Fitting a Helical Minibinder to a Glyoxalase-like Protein

A protein surface that mixes aromatic rings and prolines with charged side chains poses two problems at once: a binder must cover the nonpolar groups, and it must compensate any polar group that it takes away from water. The target here, a glyoxalase-like domain-containing protein from Actinomycetes, presents such a surface across its strands and loops.

Target sequence: MAAVFKDICLDASDHQALADWWCAAMGYVRRHRDERPVEWPVAIEDPAGRGPLIWVNPVSEAKTVKNRMHIDVFGSTAELVAAGARLVRARDGEIDWDILEDPEGNEFCVFSPSNGT

Starting minibinder, 92 residues: GLSPAERERRREDSDIQHDLNFLLDRLRNGSPKDNVSLARSVLSAAKIRRQMSPENQRLLDRVMEALRKRVEASPSEEFKSLYRQAEAAMAQ

The predicted pose of the binder on its target:
Amino acid sequence: MAAVFKDICLDASDHQALADWWCAAMGYVRRHRDERPVEWPVAIEDPAGRGPLIWVNPVSEAKTVKNRMHIDVFGSTAELVAAGARLVRARDGEIDWDILEDPEGNEFCVFSPSNGT
Amino acid sequence: GLSPAERERRREDSDIQHDLNFLLDRLRNGSPKDNVSLARSVLSAAKIRRQMSPENQRLLDRVMEALRKRVEASPSEEFKSLYRQAEAAMAQ
Repeated sequence: MAAVFKDICLDASDHQALADWWCAAMGYVRRHRDERPVEWPVAIEDPAGRGPLIWVNPVSEAKTVKNRMHIDVFGSTAELVAAGARLVRARDGEIDWDILEDPEGNEFCVFSPSNGT
Repeated sequence: GLSPAERERRREDSDIQHDLNFLLDRLRNGSPKDNVSLARSVLSAAKIRRQMSPENQRLLDRVMEALRKRVEASPSEEFKSLYRQAEAAMAQ
């Protein structure tokens, strides 16, 4: 076994804002409660301990092509769009999920919540 | 097994390691347009150097060397000033 999963990273031009956006979207919280330099990466975590740690890294390079990795979430597309996501493709006869972009243009998929549990 | 305090120290150490590896990668591979921002980040790390593990202190030394190489190639006085501040912080 050459590797063990550690964390997910997202690159962002405004990493502080993107970190807050995903915390609000998924109920994640900032890992570091102490004041940190604004220029440093931000770690966000699932307070329930189920989801992976996500680092939001500040980069100046613009996104130019479709990401080859994305996350899937259960949730409300309407609420995510109202919060600043962009709807790329709504579910239809071929797919049973919506494809959105976060405010930095990172693609992710939205699935209907199961049974409310 | 590890105590709660040891797990927390290892977590903190790993998080700082992420920060330092990020800075090193950006200094080696990133745009010169980021020089001032990166220098501020390195200065912040240098100010807490004594609180880092020995492994992270050695990693920060590598980060400082990468920053120095960029300073040698840059005419920016703001960038050079931040470098000197980081260098001074490393000595404390």

All structures and outcomes described here come from computation, and none has been measured in an experiment. Each candidate is made from the best design so far, called the incumbent, and compared with it. Substitutions always refer to the binder.

1. With R62E, the complex is predicted to be about as tightly bound as before. Position 62 lies in helix 3, where neither arginine nor glutamate keeps a lasting contact with the target, which probably explains why reversing the charge matters so little. The starting design remains the incumbent.

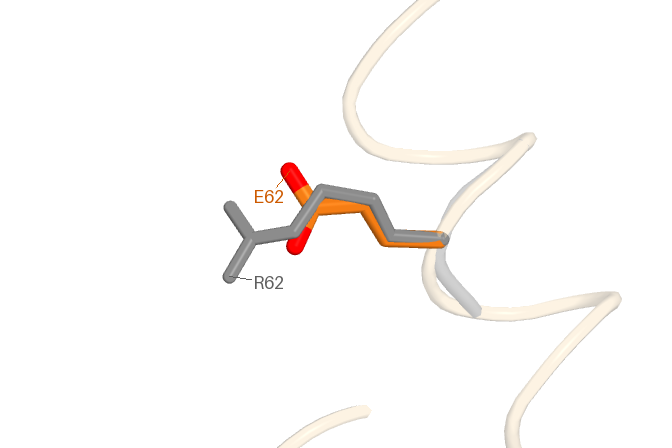
R62E is shown with the old side chain gray and the new one orange; target residues, blue in the close-ups, are too distant to appear here. In every panel, a dashed line is a polar contact in that particular model; the text counts only contacts that most of the models share.

2. The complex formed by the target and the binder bearing S44D is predicted to be about as tight as the incumbent's. Serine and aspartate at this helix 2 position both rest against target P37 and W40. The new carboxylate lies near target E39, but any repulsion appears tolerable. Serine stays.

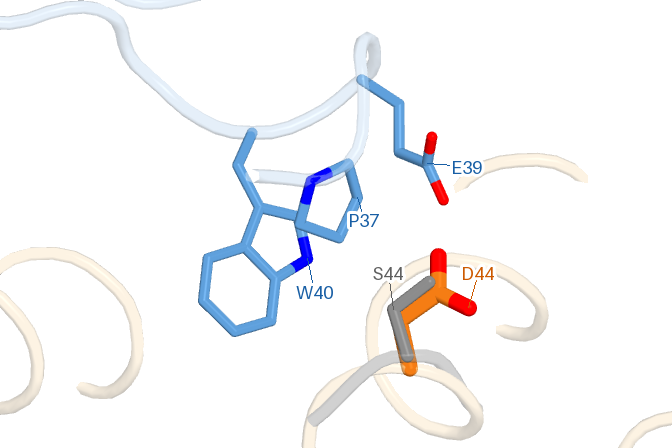
S44D is shown beside target P37, E39 and W40.

3. The S31E variant is expected to bind less tightly than the incumbent and is set aside. Neither residue at this loop position touches the target consistently, although elsewhere binder I16 loses its packing against target W40. The local contacts do not explain the decline.

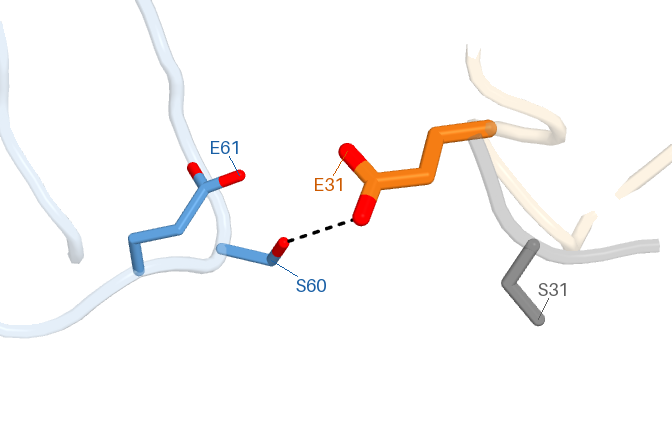
S31E is shown with target S60 and E61, the old binder superimposed on the new pose.

4. Per the model, R11D+D15V probably lowers affinity greatly, and the pair is rejected. In the incumbent's helix 1, R11 lies against target R31 despite their like charges, while D15 forms a salt bridge with that arginine, hydrogen-bonds to target H32 and packs against target H32 and W55. The variant cannot be placed reliably, so its contacts are unknown. Valine cannot supply the polar bonds of aspartate, a plausible cause, but the two substitutions are not tested separately.

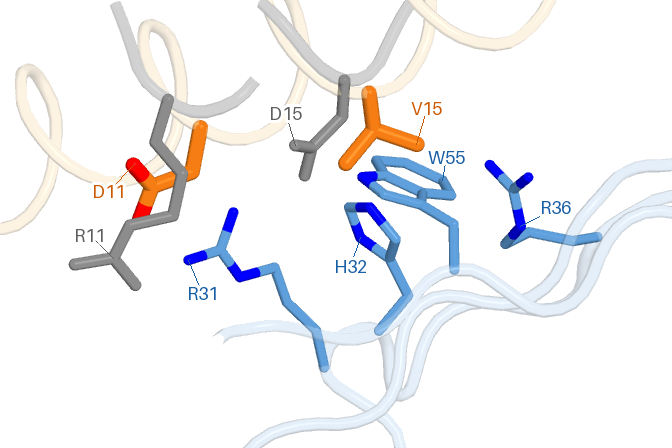
R11D+D15V is shown with target R31, H32, R36 and W55.

5. Scoring S41A predicts better binding to the target. This helix 2 residue makes a backbone hydrogen bond to target W40 both before and after, so the contacts offer no explanation. Alanine favors a helix more than serine does and is easier to bury, and either property may help. S41A is carried forward.

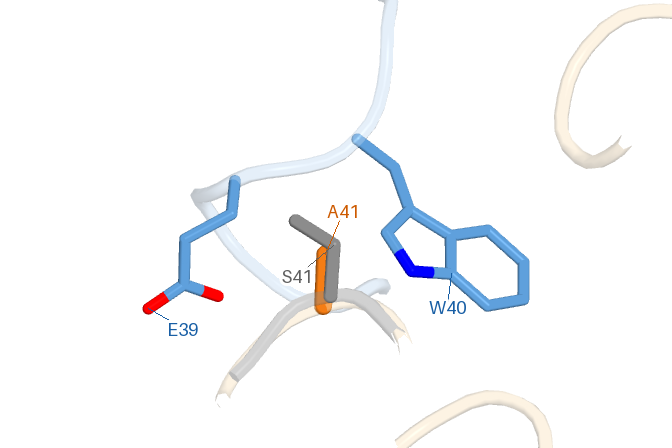
S41A is shown beside target E39 and W40.

6. With S31P, the modelled complex seems more tightly bound. Serine only grazes target S60, and proline grazes target S60 and E61, while binder D34 comes near the like charge of that glutamate. Such faint contacts suggest an indirect benefit, perhaps from the proline ring restricting the loop's backbone. The incumbent now carries S41A+S31P.

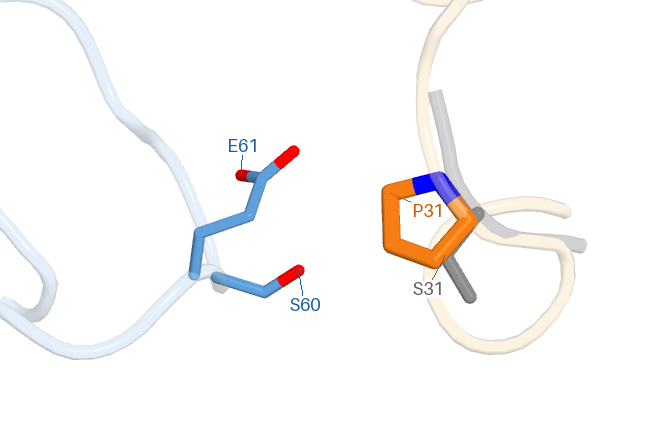
S31P is shown beside target S60 and E61.

7. The complex with the binder bearing G30I+A41R is predicted to be far looser than the incumbent's. Beforehand, loop residue G30 brushes target E61 and binder A41 makes its backbone hydrogen bond to target W40; afterward, no dependable arrangement emerges. Arginine may be too large for a place that accepts serine and alanine, or isoleucine may strain the loop. Neither is kept.

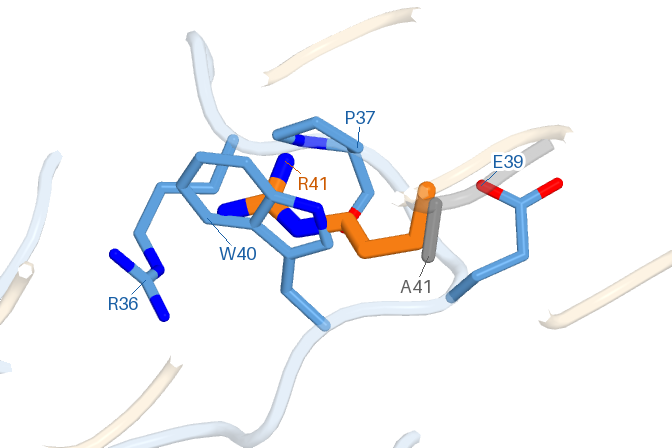
A41R is shown with target R36, P37, E39 and W40, the variant superimposed on the earlier design's pose.

8. The D19W variant is expected to bind about as well as the incumbent. Aspartate, in helix 1, forms a salt bridge with target R36 and touches target W40. Tryptophan spreads across target H32, R36, W40, P41 and W55 and hydrogen-bonds to the P41 backbone. However, the salt bridge disappears, and binder I16 and A45 lose contact with target W40. Gains and losses plausibly cancel, and D19 stays.

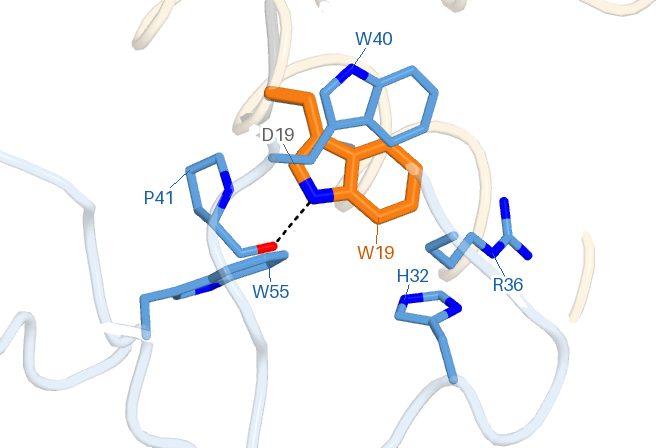
D19W is shown among target H32, R36, W40, P41 and W55.

9. Per the model, D34Y probably lowers affinity sharply, and it is discarded. The helix 2 aspartate hydrogen-bonds to target S60, whereas tyrosine merely leans on it. Binder I16, F22 and R26 lose packing against target W40, N57 and V59, respectively, although binder R26 gains a hydrogen bond to the target P58 backbone and binder A41 gains packing against target W40. The bulky ring seems both to remove a useful bond and to shift the wider interface.

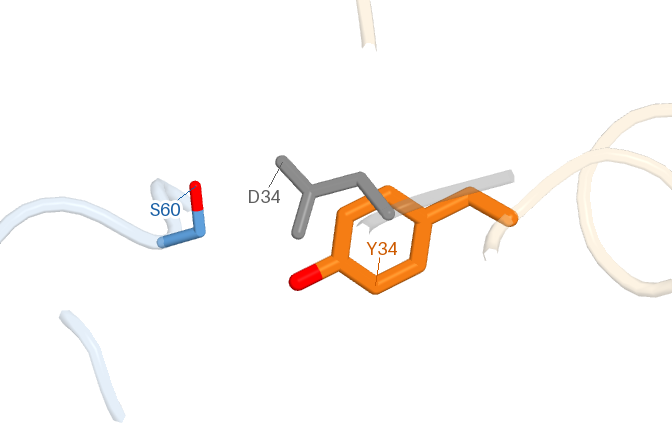
D34Y is shown beside target S60.

10. Scoring F22H predicts poorer binding, so phenylalanine stays. Both rings reach from helix 1 to target P41, N57 and P58, and histidine adds a hydrogen bond to the P58 backbone. Among several nearby shifts, binder R26 moves from target V59 to P58 and loses its salt bridge with target E61. That loss may matter more than the identity of the ring.

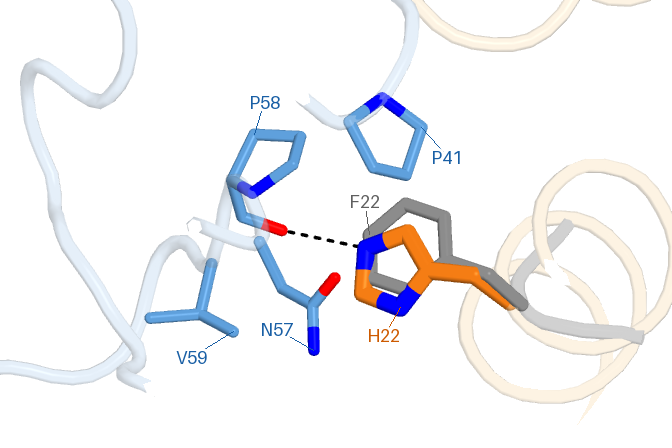
F22H is shown with target P41, N57, P58 and V59.

11. With D19I+F22W, the modelled complex seems more tightly bound. Isoleucine gives up the salt bridge to target R36 but covers target W40, P41 and W55, a nonpolar patch suited to its branched hydrocarbon. Binder E12 takes over the pairing with target R36. Tryptophan keeps the contacts of phenylalanine and hydrogen-bonds to the target P58 backbone. Elsewhere, binder D34 is no longer close to target E61, and binder A45 eases away from target W40. Neither substitution can be credited alone, and both join the incumbent.

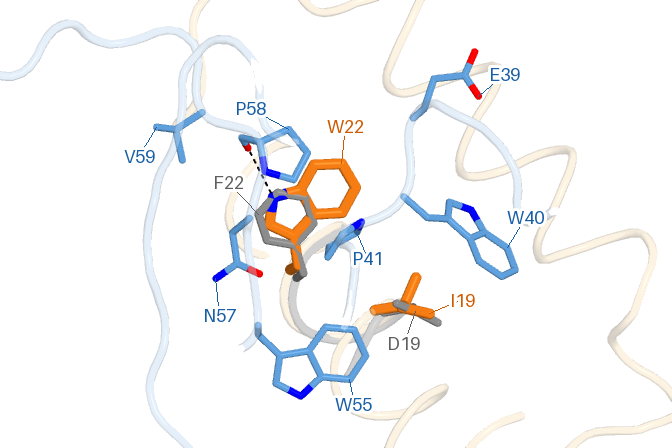
D19I+F22W is shown with target W40, P41, W55, N57, P58 and their neighbors.

12. The complex with the binder bearing D15W+A45M is predicted to be looser than the incumbent's. Tryptophan still lies against target H32 and W55 but forfeits the salt bridge to target R31 and the hydrogen bond to H32. Methionine, in helix 2, packs against target W40, which alanine only skims. Meanwhile binder I16 loses that ring, and binder E12 gains a hydrogen bond to target H32. The missing carboxylate is a likely cause, though methionine may contribute. The pair is dropped.

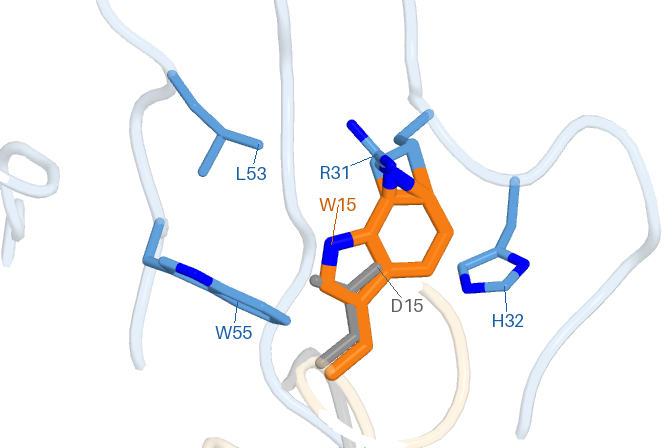
D15W is shown with target R31, H32, L53 and W55.

13. The R11S+I19F variant is expected to bind less tightly and is not retained. Serine removes a like-charge pairing with target R31 but also most of the contact. Phenylalanine touches target W40 and P41 yet misses W55, which isoleucine reaches. Around target W40, binder A41 loses its backbone hydrogen bond, binder S44 gains a hydrogen bond and binder I48 gains packing. The rigid ring may fit this patch less well, but its effect cannot be separated from that of R11S.

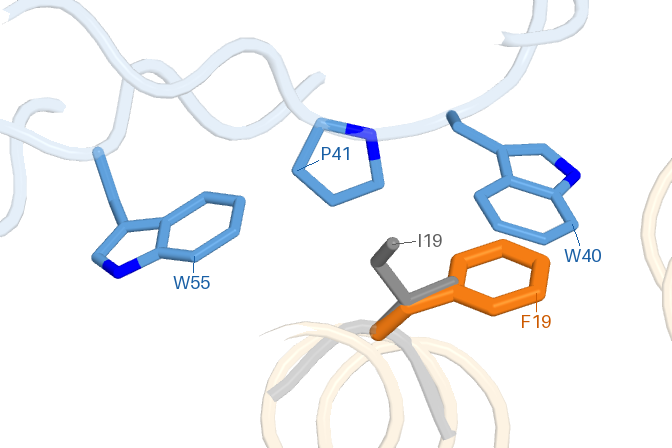
I19F is shown with target W40, P41 and W55.

14. Per the model, R26K probably lowers affinity. Arginine extends from helix 1 along target V59 and forms a salt bridge with target E61, whereas lysine makes only glancing contact with target P58 and V59. Positive charge alone appears insufficient without the reach and broad guanidinium group of arginine, which stays.

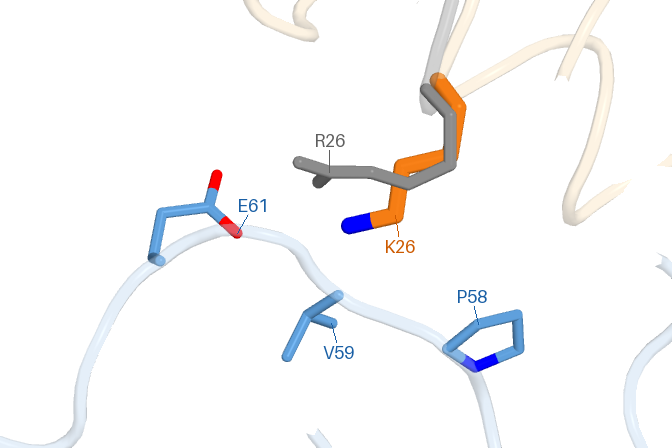
R26K is shown with target P58, V59 and E61.

15. Scoring W22H predicts essentially unchanged binding, and tryptophan stays. Both rings sit against target P41, N57 and P58 and hydrogen-bond to the P58 backbone. Unlike in candidate 10, histidine here does not cost binder R26 its salt bridge, which may explain why the same residue fares differently in this background.

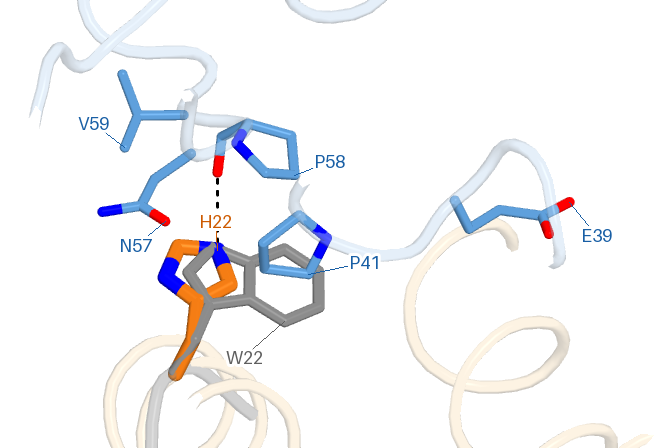
W22H is shown with target E39, P41, N57, P58 and V59.

16. With W22F+S44A, the modelled complex seems about as tightly bound, and the incumbent stands. Phenylalanine preserves the ring packing without the hydrogen bond to target P58, and alanine matches serine against target P37 and W40. Binder D34 again approaches target E61. Unless the substitutions offset each other, that hydrogen bond adds little, which points tentatively to D19I as the larger contributor in candidate 11.

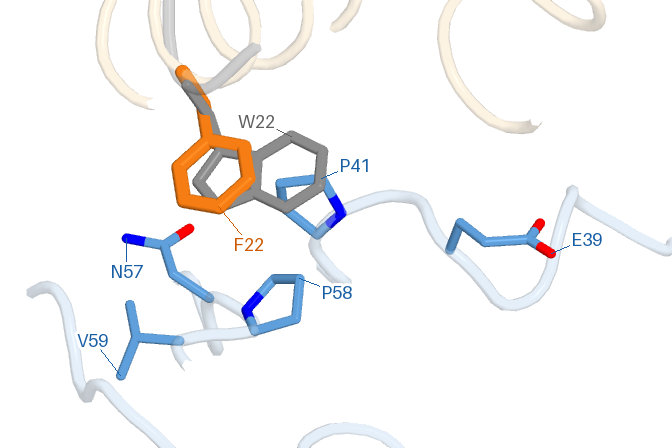
W22F is shown with target E39, P41, N57, P58 and V59.

17. The complex with the binder bearing D15I is predicted to be looser than the incumbent's. Isoleucine touches target R31, H32 and W55 but makes neither of the polar bonds of aspartate, and a new hydrogen bond from binder E12 to target H32 apparently fails to compensate. This single substitution supports the inference from candidates 4 and 12 that the carboxylate matters. D15 stays.

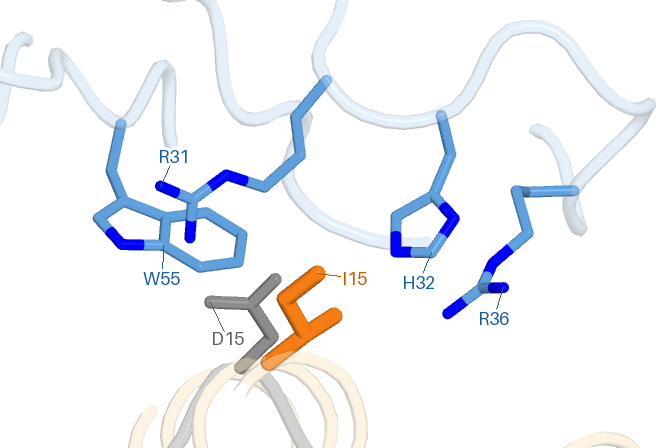
D15I is shown with target R31, H32, R36 and W55.

18. The R40M variant is expected to bind about as well as the incumbent. Both side chains extend from helix 2 to lie against target E39. Arginine forms no salt bridge there, so an uncharged chain of similar length can plausibly do the same work. The incumbent is unchanged.

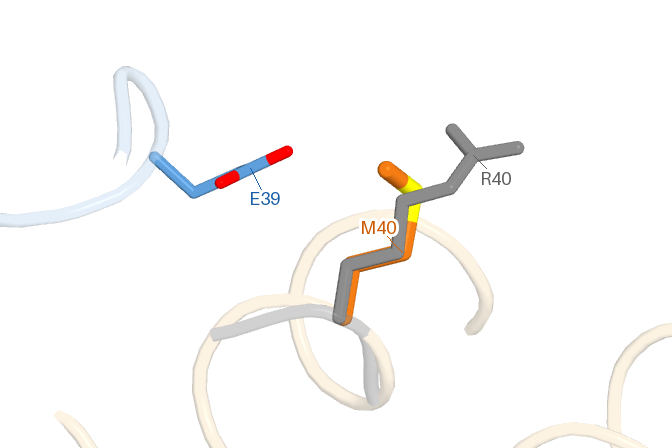
R40M is shown beside target E39.

The best design in the series is candidate 11, which carries D19I+F22W+S31P+S41A. Its interface is modelled with confidence, and its predicted binding is far better than that of the starting design.

Final sequence: GLSPAERERRREDSDIQHILNWLLDRLRNGPPKDNVSLARAVLSAAKIRRQMSPENQRLLDRVMEALRKRVEASPSEEFKSLYRQAEAAMAQ

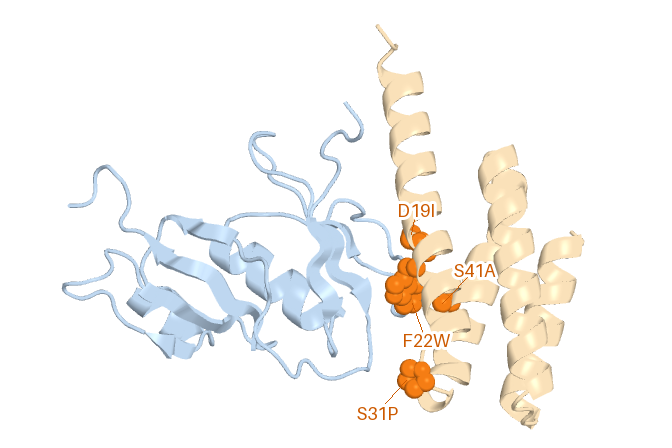
The final complex is shown with the target pale blue, the binder pale orange and the side chains that differ from the start as orange spheres.

Against this target, the predictions favor a nonpolar center flanked by specific polar partners, mostly on binder helix 1. At the center, binder I16 and I19 cover target W40, with I19 also reaching target P41 and W55, and binder H18 packs against that same pair while hydrogen-bonding to target N57. Binder position 22 suits a ring, with tryptophan, histidine and probably phenylalanine comparable in the final background. At the edges, the favored pairings are binder D15 with target R31 and H32, binder R26 with target E61, and binder D34 with target S60, while binder E12 meets target R36. Alanine is preferred at binder position 41 and proline at 31, whereas positions 40, 44 and 62 tolerate the replacements tried.

The predictions disfavor nonpolar residues at binder position 15, lysine at 26, glutamate at 31 and tyrosine at 34, as well as the pairs G30I+A41R and R11S+I19F. On the whole, they favor added nonpolar contact where the target's neighboring charged groups still keep their partners.